# Designing a minibinder against a Flavobacterium DUF1896 protein

The target was a DUF1896 family protein from an unclassified Flavobacterium.

Target sequence: MNNNELSYYRLALLSFLKDNHPDLFSDGDFVSERVELAIATYADCRKDGFDHSQAEALANTNLFNGLQFSKYNTLKKIIWEEFEQEIDNDILTTDLLPQCDEIFSQYELTDEFSYTAEFDQLYKELTGSVLIWMENEF

Starting binder: MTKEEIERLIEERMLLALEELLELVRRYENGEISKEEARREAKAFYASFRINLPAYKAIARENGVELNTPTAREIYRRIYALVMALLR

Predicted complex (target, then binder):
């Protein structure tokens, strides 16, 4: 196993997860599984005769599969857009995200979910949940 | 990892992509492949590069590394220019 490839894919995934999926950032088993998948994908593609850029593209696709929809960033955007908070939205988003798990669980959050009509419904439900939370906590 | 090590890692990935593209250009200019073959390969290269570039940007952003170093910006500009020239 090439140490540069291990370092690269691990760095790429962790960098993405920190911004988009902070809950998965700390999940060492998840991270290791995805990095190993990406490395294996790259190696298999090269054995099959694909150039580096093509092999890396497929490895990145597998590395990030199912992660393009960010629950964290969706909730953060709602807080910013609908409630205009003056405090660091990261702190509030982190506190509220577990409170929204039931709402998120009602949808299949595919990589294309934000382009679906169901996203509009999710957005409204999340907005209502944040409003209720704020009224009960303040 | 240090910021300098992370910069070098990203630059190495982008340089490898540029080297592949330069080899494609060489094959076309030497008559080893047709214009149509060169266009097809340039399209495939660019599709892959567009998938890979966001990963480079995410690493840079998260680690406080600038992708606008002279080296990284020059590699990106050359890749874009060469692809567009081959697609013409």
């Amino acid at each position: 196993m090439n140490n540069n490839e291990l370092s690269y894919y691990r760095l790429a995934l962790l960098s993405f997860l920190k911004d988009n999926h902070p809950d998965l950032f700390s999940d060492g088993d998840f991270v290791s599984e995805r990095v190993e998948l990406a490395i294996a994908t790259y190696a298999d593609c090269r054995k099959d005769g694909f150039d580096h850029s093509q092999a890396e593209a497929l490895a990145n696709t597998n590395l990030f599969n199912g992660l393009q929809f960010s629950k964290y960033n969706t909730l953060k955007k709602i807080i910013w857009e609908e409630f205009e908070q003056e405090i660091d939205n990261d702190i509030l988003t982190t506190d509220l995200l577990p409170q929204c798990d039931e709402i998120f669980s009602q949808y299949e959050l595919t990589d294309e979910f934000s382009y679906t009509a169901e996203f509009d419904q999710l957005y409204k439900e999340l907005t209502g949940s944040v409003l209720i939370w704020m009224e009960n906590e303040f | 990892m240090t910021k300098e090590e992370i910069e070098r890692l990203i630059e190495e990935r982008m340089l490898l992509a540029l080297e592949e593209l330069l080899e494609l250009v060489r094959r076309y200019e030497n008559g080893e492949i047709s214009k149509e073959e060169a266009r097809r390969e340039a399209k495939a290269f660019y599709a892959s590069f567009r998938i890979n570039l966001p990963a480079y940007k995410a690493i840079a952003r998260e680690n406080g590394v600038e992708l606008n170093t002279p080296t990284a910006r020059e590699i990106y500009r050359r890749i874009y220019a060469l692809v567009m020239a081959l697609l013409r």

Every structure and outcome here is a computed prediction, not a laboratory measurement.

## Around the target's Ser53 and Leu11

With M14I+A17S, predicted binding improved. The binder's Ala17 had only grazed the target's Ser53, whereas serine's hydroxyl hydrogen-bonded to it. The backbone of binder Arg13 also gained a hydrogen bond to target His52. Position 14 made no lasting contact, so serine seemed the likelier contributor. Both mutations entered the running best.

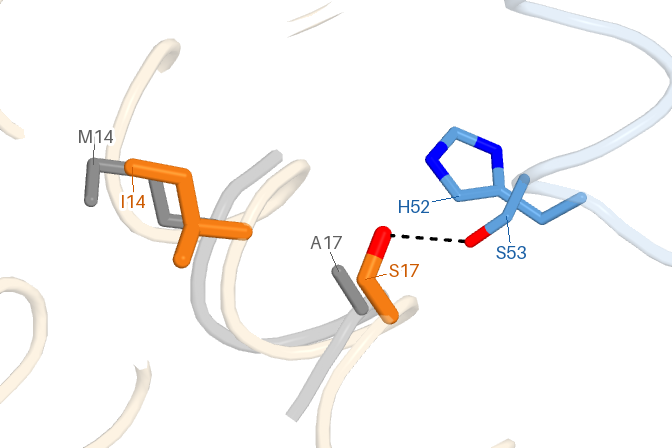
A17S and M14I near target His52 and Ser53, with old side chains gray, new ones orange and target residues blue. The close-ups each come from a single predicted structure, whose polar contacts are dashed; the text counts only contacts that most of the models share.

E20W+N52L appeared to impair predicted binding severely, leaving no reliable pose. The binder's Glu20 had hydrogen-bonded to target His52 and Ser53, and its Asn52 to target Ser53, Ala57 and Asn60. Large or greasy replacements probably could not sustain these polar networks.

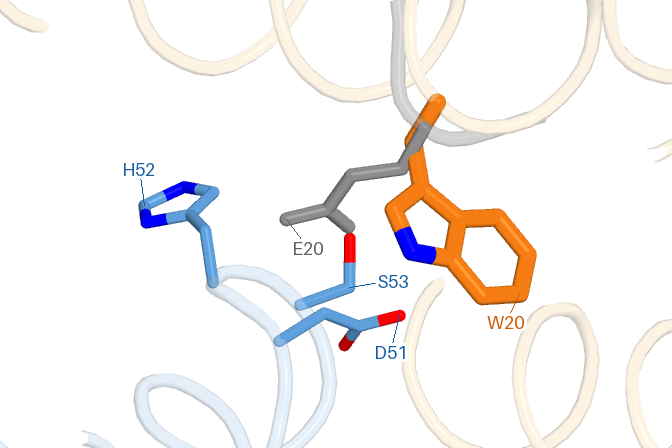
E20W on the earlier pose, near target Asp51, His52 and Ser53.

When I6R+L9I was engineered into the binder, the target was predicted to find it a far looser partner, with no convincing placement. Binder Ile6 had rested against target Leu11, and binder Leu9 against target Tyr8. Added charge or altered branching may have spoiled this hydrophobic fit.

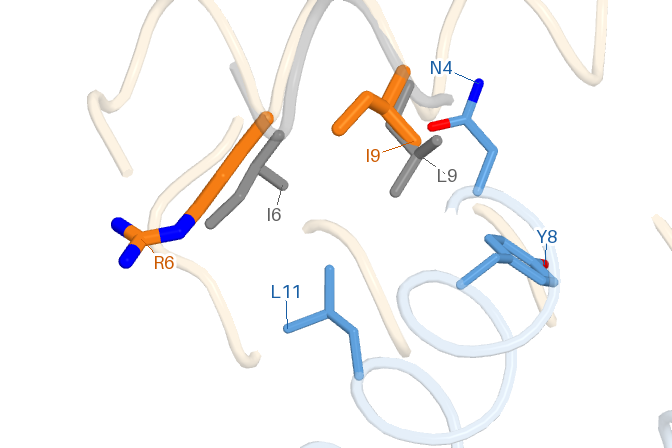
L9I and I6R on the earlier pose, near target Tyr8 and Leu11.

Owing to I6M+N52H, the modelled complex weakened sharply and had no dependable arrangement. Methionine kept binder position 6 hydrophobic, but histidine's ring may have been too bulky where Asn52 had bonded to the target's backbone. Either mutation could have been responsible.

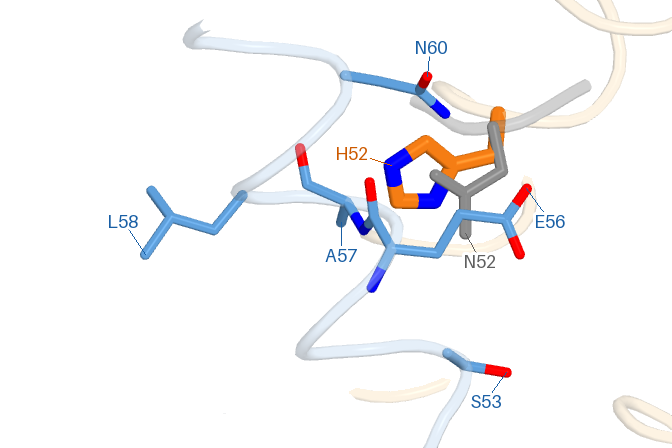
N52H on the earlier pose, near target Ser53, Glu56, Ala57 and Asn60.

With R13Q+L16I+S17E+F45N, predicted binding fell steeply and no clear pose emerged. Binder Arg13 had formed salt bridges with target Glu5 and Glu56, which neutral glutamine cannot make. The other mutations replaced residues touching target His52 and Ser53, and Glu17 brought negative charge toward an already acidic surface.

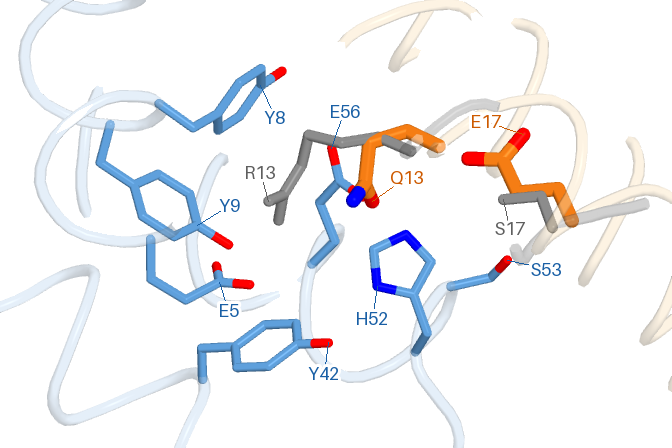
R13Q and S17E on the earlier pose, near target Glu5, His52, Ser53 and Glu56.

## Along the binder's second helix

E41K+I59V appeared to improve predicted binding. The binder's smaller Val59 packed against target Tyr8, Leu11 and Ala12, as isoleucine had. Binder Lys41 just reached target Asp51, so reversing that charge may have helped, although binder Ser17 and Glu20 each lost a hydrogen bond. Both mutations were carried forward.

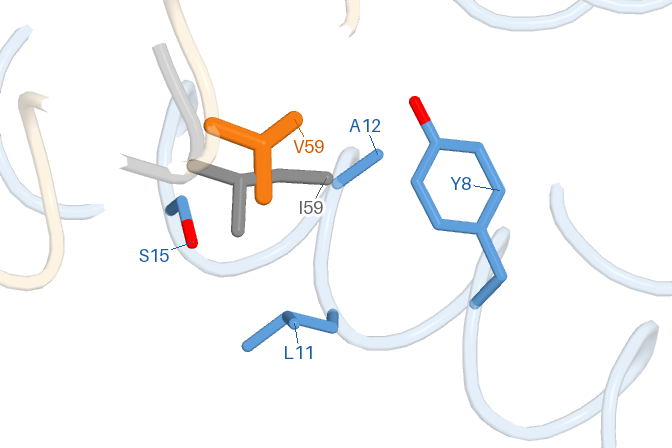
I59V beside target Tyr8, Leu11 and Ala12.

When E20L+N52F+Y56S+E62Y went into the binder, the target was predicted to find it a much looser partner, without a credible docking position. Binder positions 20 and 52 again lost their polar groups. Serine was also probably too short to replace binder Tyr56, which had packed on target Tyr8 and hydrogen-bonded to target Glu56.

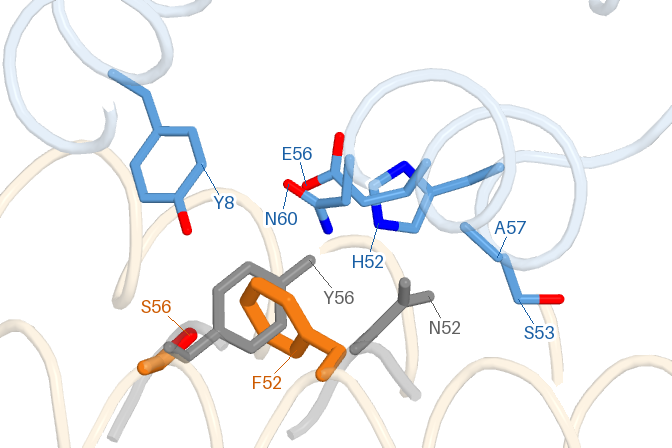
N52F and Y56S on the earlier pose, near target Tyr8, Glu56 and Asn60.

Owing to E20D+R26E+S48A+A55V, the modelled complex strengthened. The binder's shorter Asp20 kept the hydrogen bonds to target Ser53 and recovered one to the His52 backbone, despite remaining near the like-charged Asp51. Binder Ala48 extended its packing to target Gln54, and binder Val55 lay against target Asn60 and Phe64 where alanine had made only glancing contacts. Binder position 26 stayed out of contact. A closer fit plausibly explained the gain, and all four were kept.

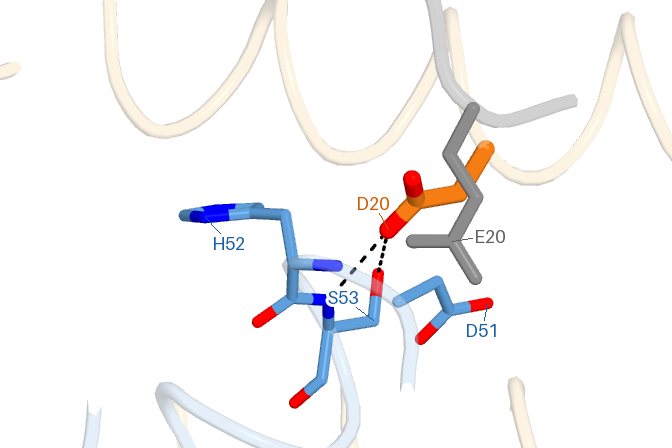
E20D beside target Asp51, His52 and Ser53.

With I6L+F45M+A48K, predicted binding weakened drastically and no trustworthy pose remained. Binder Ala48 had sat against target Ser53 and Gln54, perhaps leaving no room for lysine. The other mutations altered residues packing on target Leu11 and Ser53, so the cause stayed uncertain.

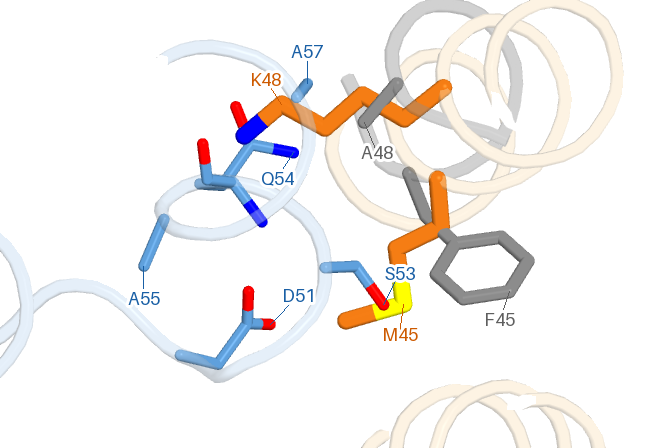
A48K and F45M on the earlier pose, near target Ser53 and Gln54.

S17Y+N52K+N63L appeared to impair predicted binding greatly, leaving the binder's placement unresolved. Long lysine probably could not reproduce binder Asn52's compact hydrogen bonding. Tyrosine may have crowded target His52 and Ser53, and leucine could not supply binder Asn63's hydrogen bond to target Ser15.

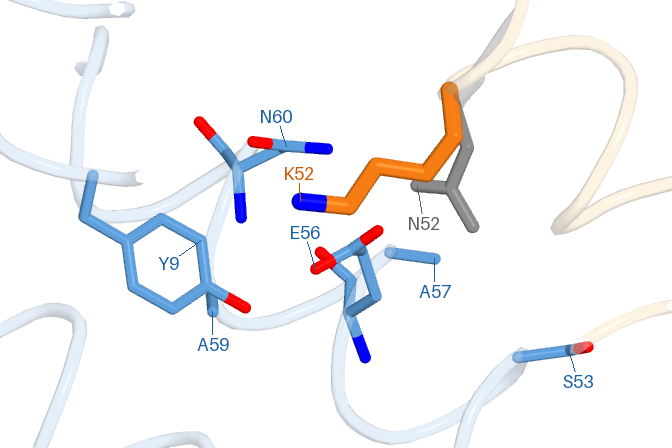
N52K on the earlier pose, near target Ser53, Glu56, Ala57 and Asn60.

## From the target's Tyr8 to Asp19

When L9G+A44G+Y56F+E62V was introduced, the target was predicted to find the binder a looser partner. Binder Phe56 still packed on target Tyr8 and Glu56 but lacked the hydroxyl that had bonded to the latter. Binder Gly9 lost the packing on target Asn4 and Ser7, and binder Gly44 lost a backbone hydrogen bond to target Gln54. These losses apparently outweighed any benefit of removing binder Glu62's charge near target Asp19.

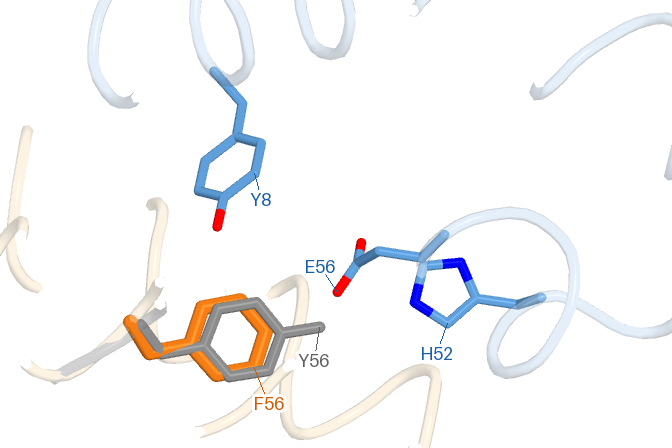
Y56F beside target Tyr8, His52 and Glu56.

Owing to A58L+E62N+L87E, the modelled complex strengthened. Binder Leu58 reached target Ser15 and Phe16, where alanine had made no lasting contact. Binder Asn62 replaced a like-charge pairing with a hydrogen bond to target Asp19. Either could have offset the loss of binder Asn63's bond to target Ser15, while binder position 87 remained out of contact. All three joined the running best.

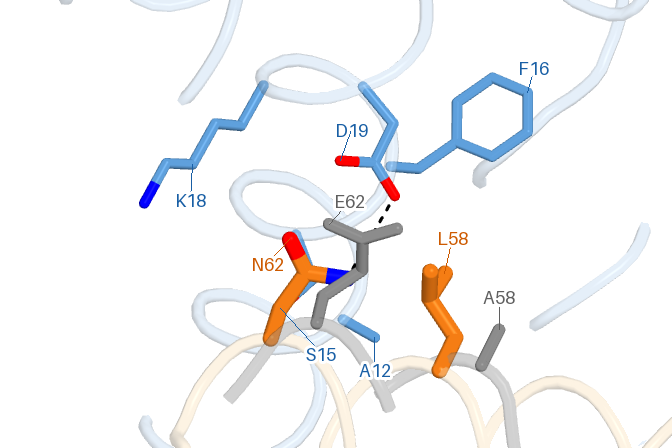
E62N and A58L beside target Ser15, Phe16 and Asp19.

## Around the target's Gln54, Glu56 and Ala57

With E12D+N52D, predicted binding held steady, so the running best stood. Binder Asp52 kept hydrogen bonds to target Ala57 and Asn60, though it lost the one to Ser53 and put negative charge near Glu56. Its asparagine-like size probably made it tolerable. Binder position 12 gave up only a faint contact with target Asn4.

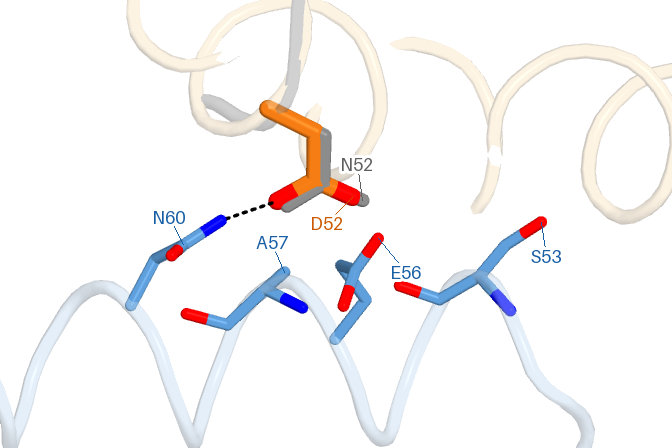
N52D beside target Ser53, Glu56, Ala57 and Asn60.

A44E+F45M appeared to have essentially no effect on predicted binding and was not adopted. Binder Glu44 hydrogen-bonded to target Gln54, as alanine's backbone had. Binder Met45 only brushed target Asp51 and Ser53, suggesting that phenylalanine's packing was dispensable and that F45M alone had not caused the earlier collapse.

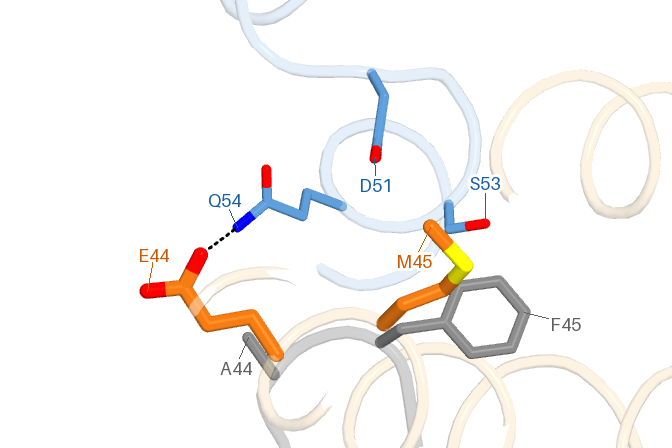
F45M and A44E beside target Asp51, Ser53 and Gln54.

When R13K+N52D+V59I was built in, the target was predicted to find the binder a far looser partner. Binder Lys13 paired with target Glu5, abandoning arginine's salt bridge to Glu56 and its contacts with His52. Binder Asp52 made no bonds to the target's backbone, while Ile59 still packed. Since Asp52 and Ile59 had each been tolerated before, R13K was the leading suspect, perhaps because arginine's broad, flat tip mattered beyond its charge.

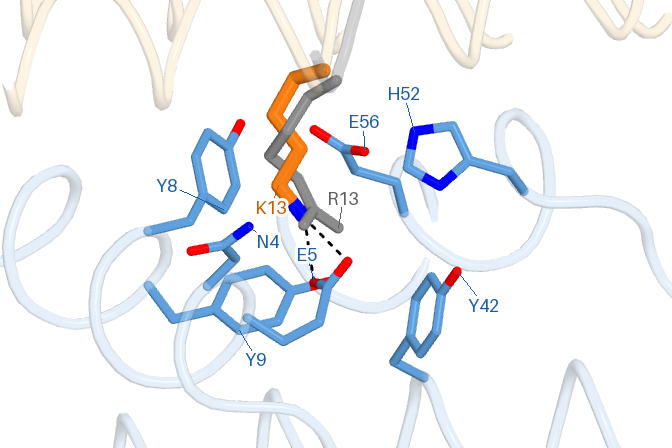
R13K near target Glu5, Tyr8, His52 and Glu56.

Owing to A44E+I51Q, the modelled complex grew neither stronger nor weaker, and the running best stayed. Binder Gln51 packed on target Ala57 as isoleucine had, suggesting that this contact did not require a hydrophobic residue. Binder Glu44 made only slight contact with target Gln54 this time.

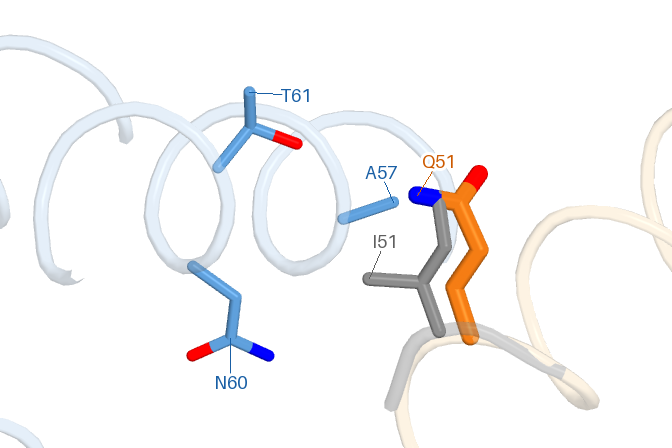
I51Q beside target Ala57, Asn60 and Thr61.

With E29R+I51Q, predicted binding held about level, and neither mutation was kept. Binder Gln51 again lay on target Ala57, and binder position 29 had no lasting contact. Hydrogen bonding to target Ser53 shifted from binder Asp20 to Ser17, for no evident reason.

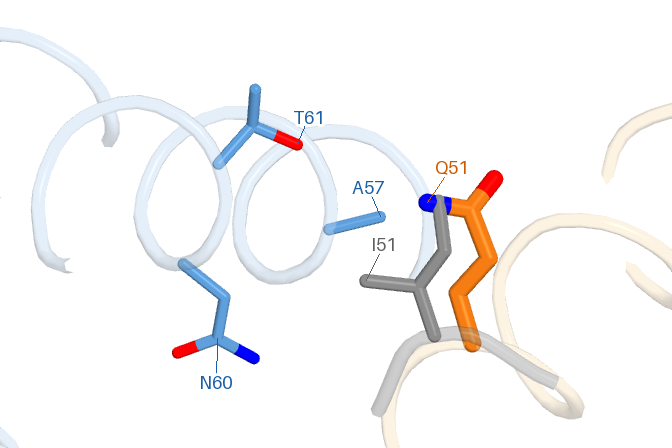
I51Q near target Ala57, Asn60 and Thr61.

## The whole interface

The overall best was the variant that added A58L+E62N+L87E. It had a confidently modelled interface and was predicted to bind far better than the starting design.

Final binder: MTKEEIERLIEERILLSLEDLLELVERYENGEISKEEARRKAKAFYAAFRINLPVYKLVARNNGVELNTPTAREIYRRIYALVMALER

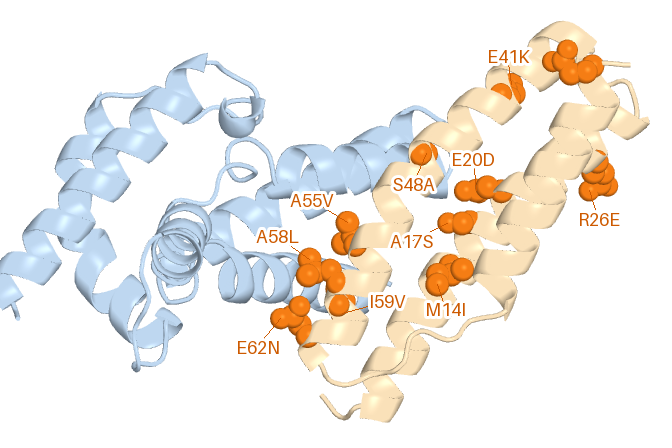
The final complex, with the target pale blue, the binder pale orange and side chains differing from the start as orange spheres.

Because mutations always came in groups, individual preferences remained inferences. The predictions favored a polar core, with binder Arg13 and Tyr56 engaging target Glu56 and Tyr8, binder Asp20 bonding to target His52 and Ser53, and a compact polar residue, preferably asparagine, at binder position 52.

Around that core, they favored hydrophobic binder residues: Ile6 and Val59 against target Leu11, Leu9 near Tyr8, Val55 against Phe64 and Leu58 against Phe16. Small residues suited binder positions 17 and 48, and neutral Asn62 suited target Asp19. Binder positions 45 and 51 tolerated methionine and glutamine, respectively.

The predictions disfavored variants that replaced the binder's Arg13, Ile6 or Tyr56, put bulky or greasy side chains at its positions 20 and 52, or placed large residues at 17 and 48.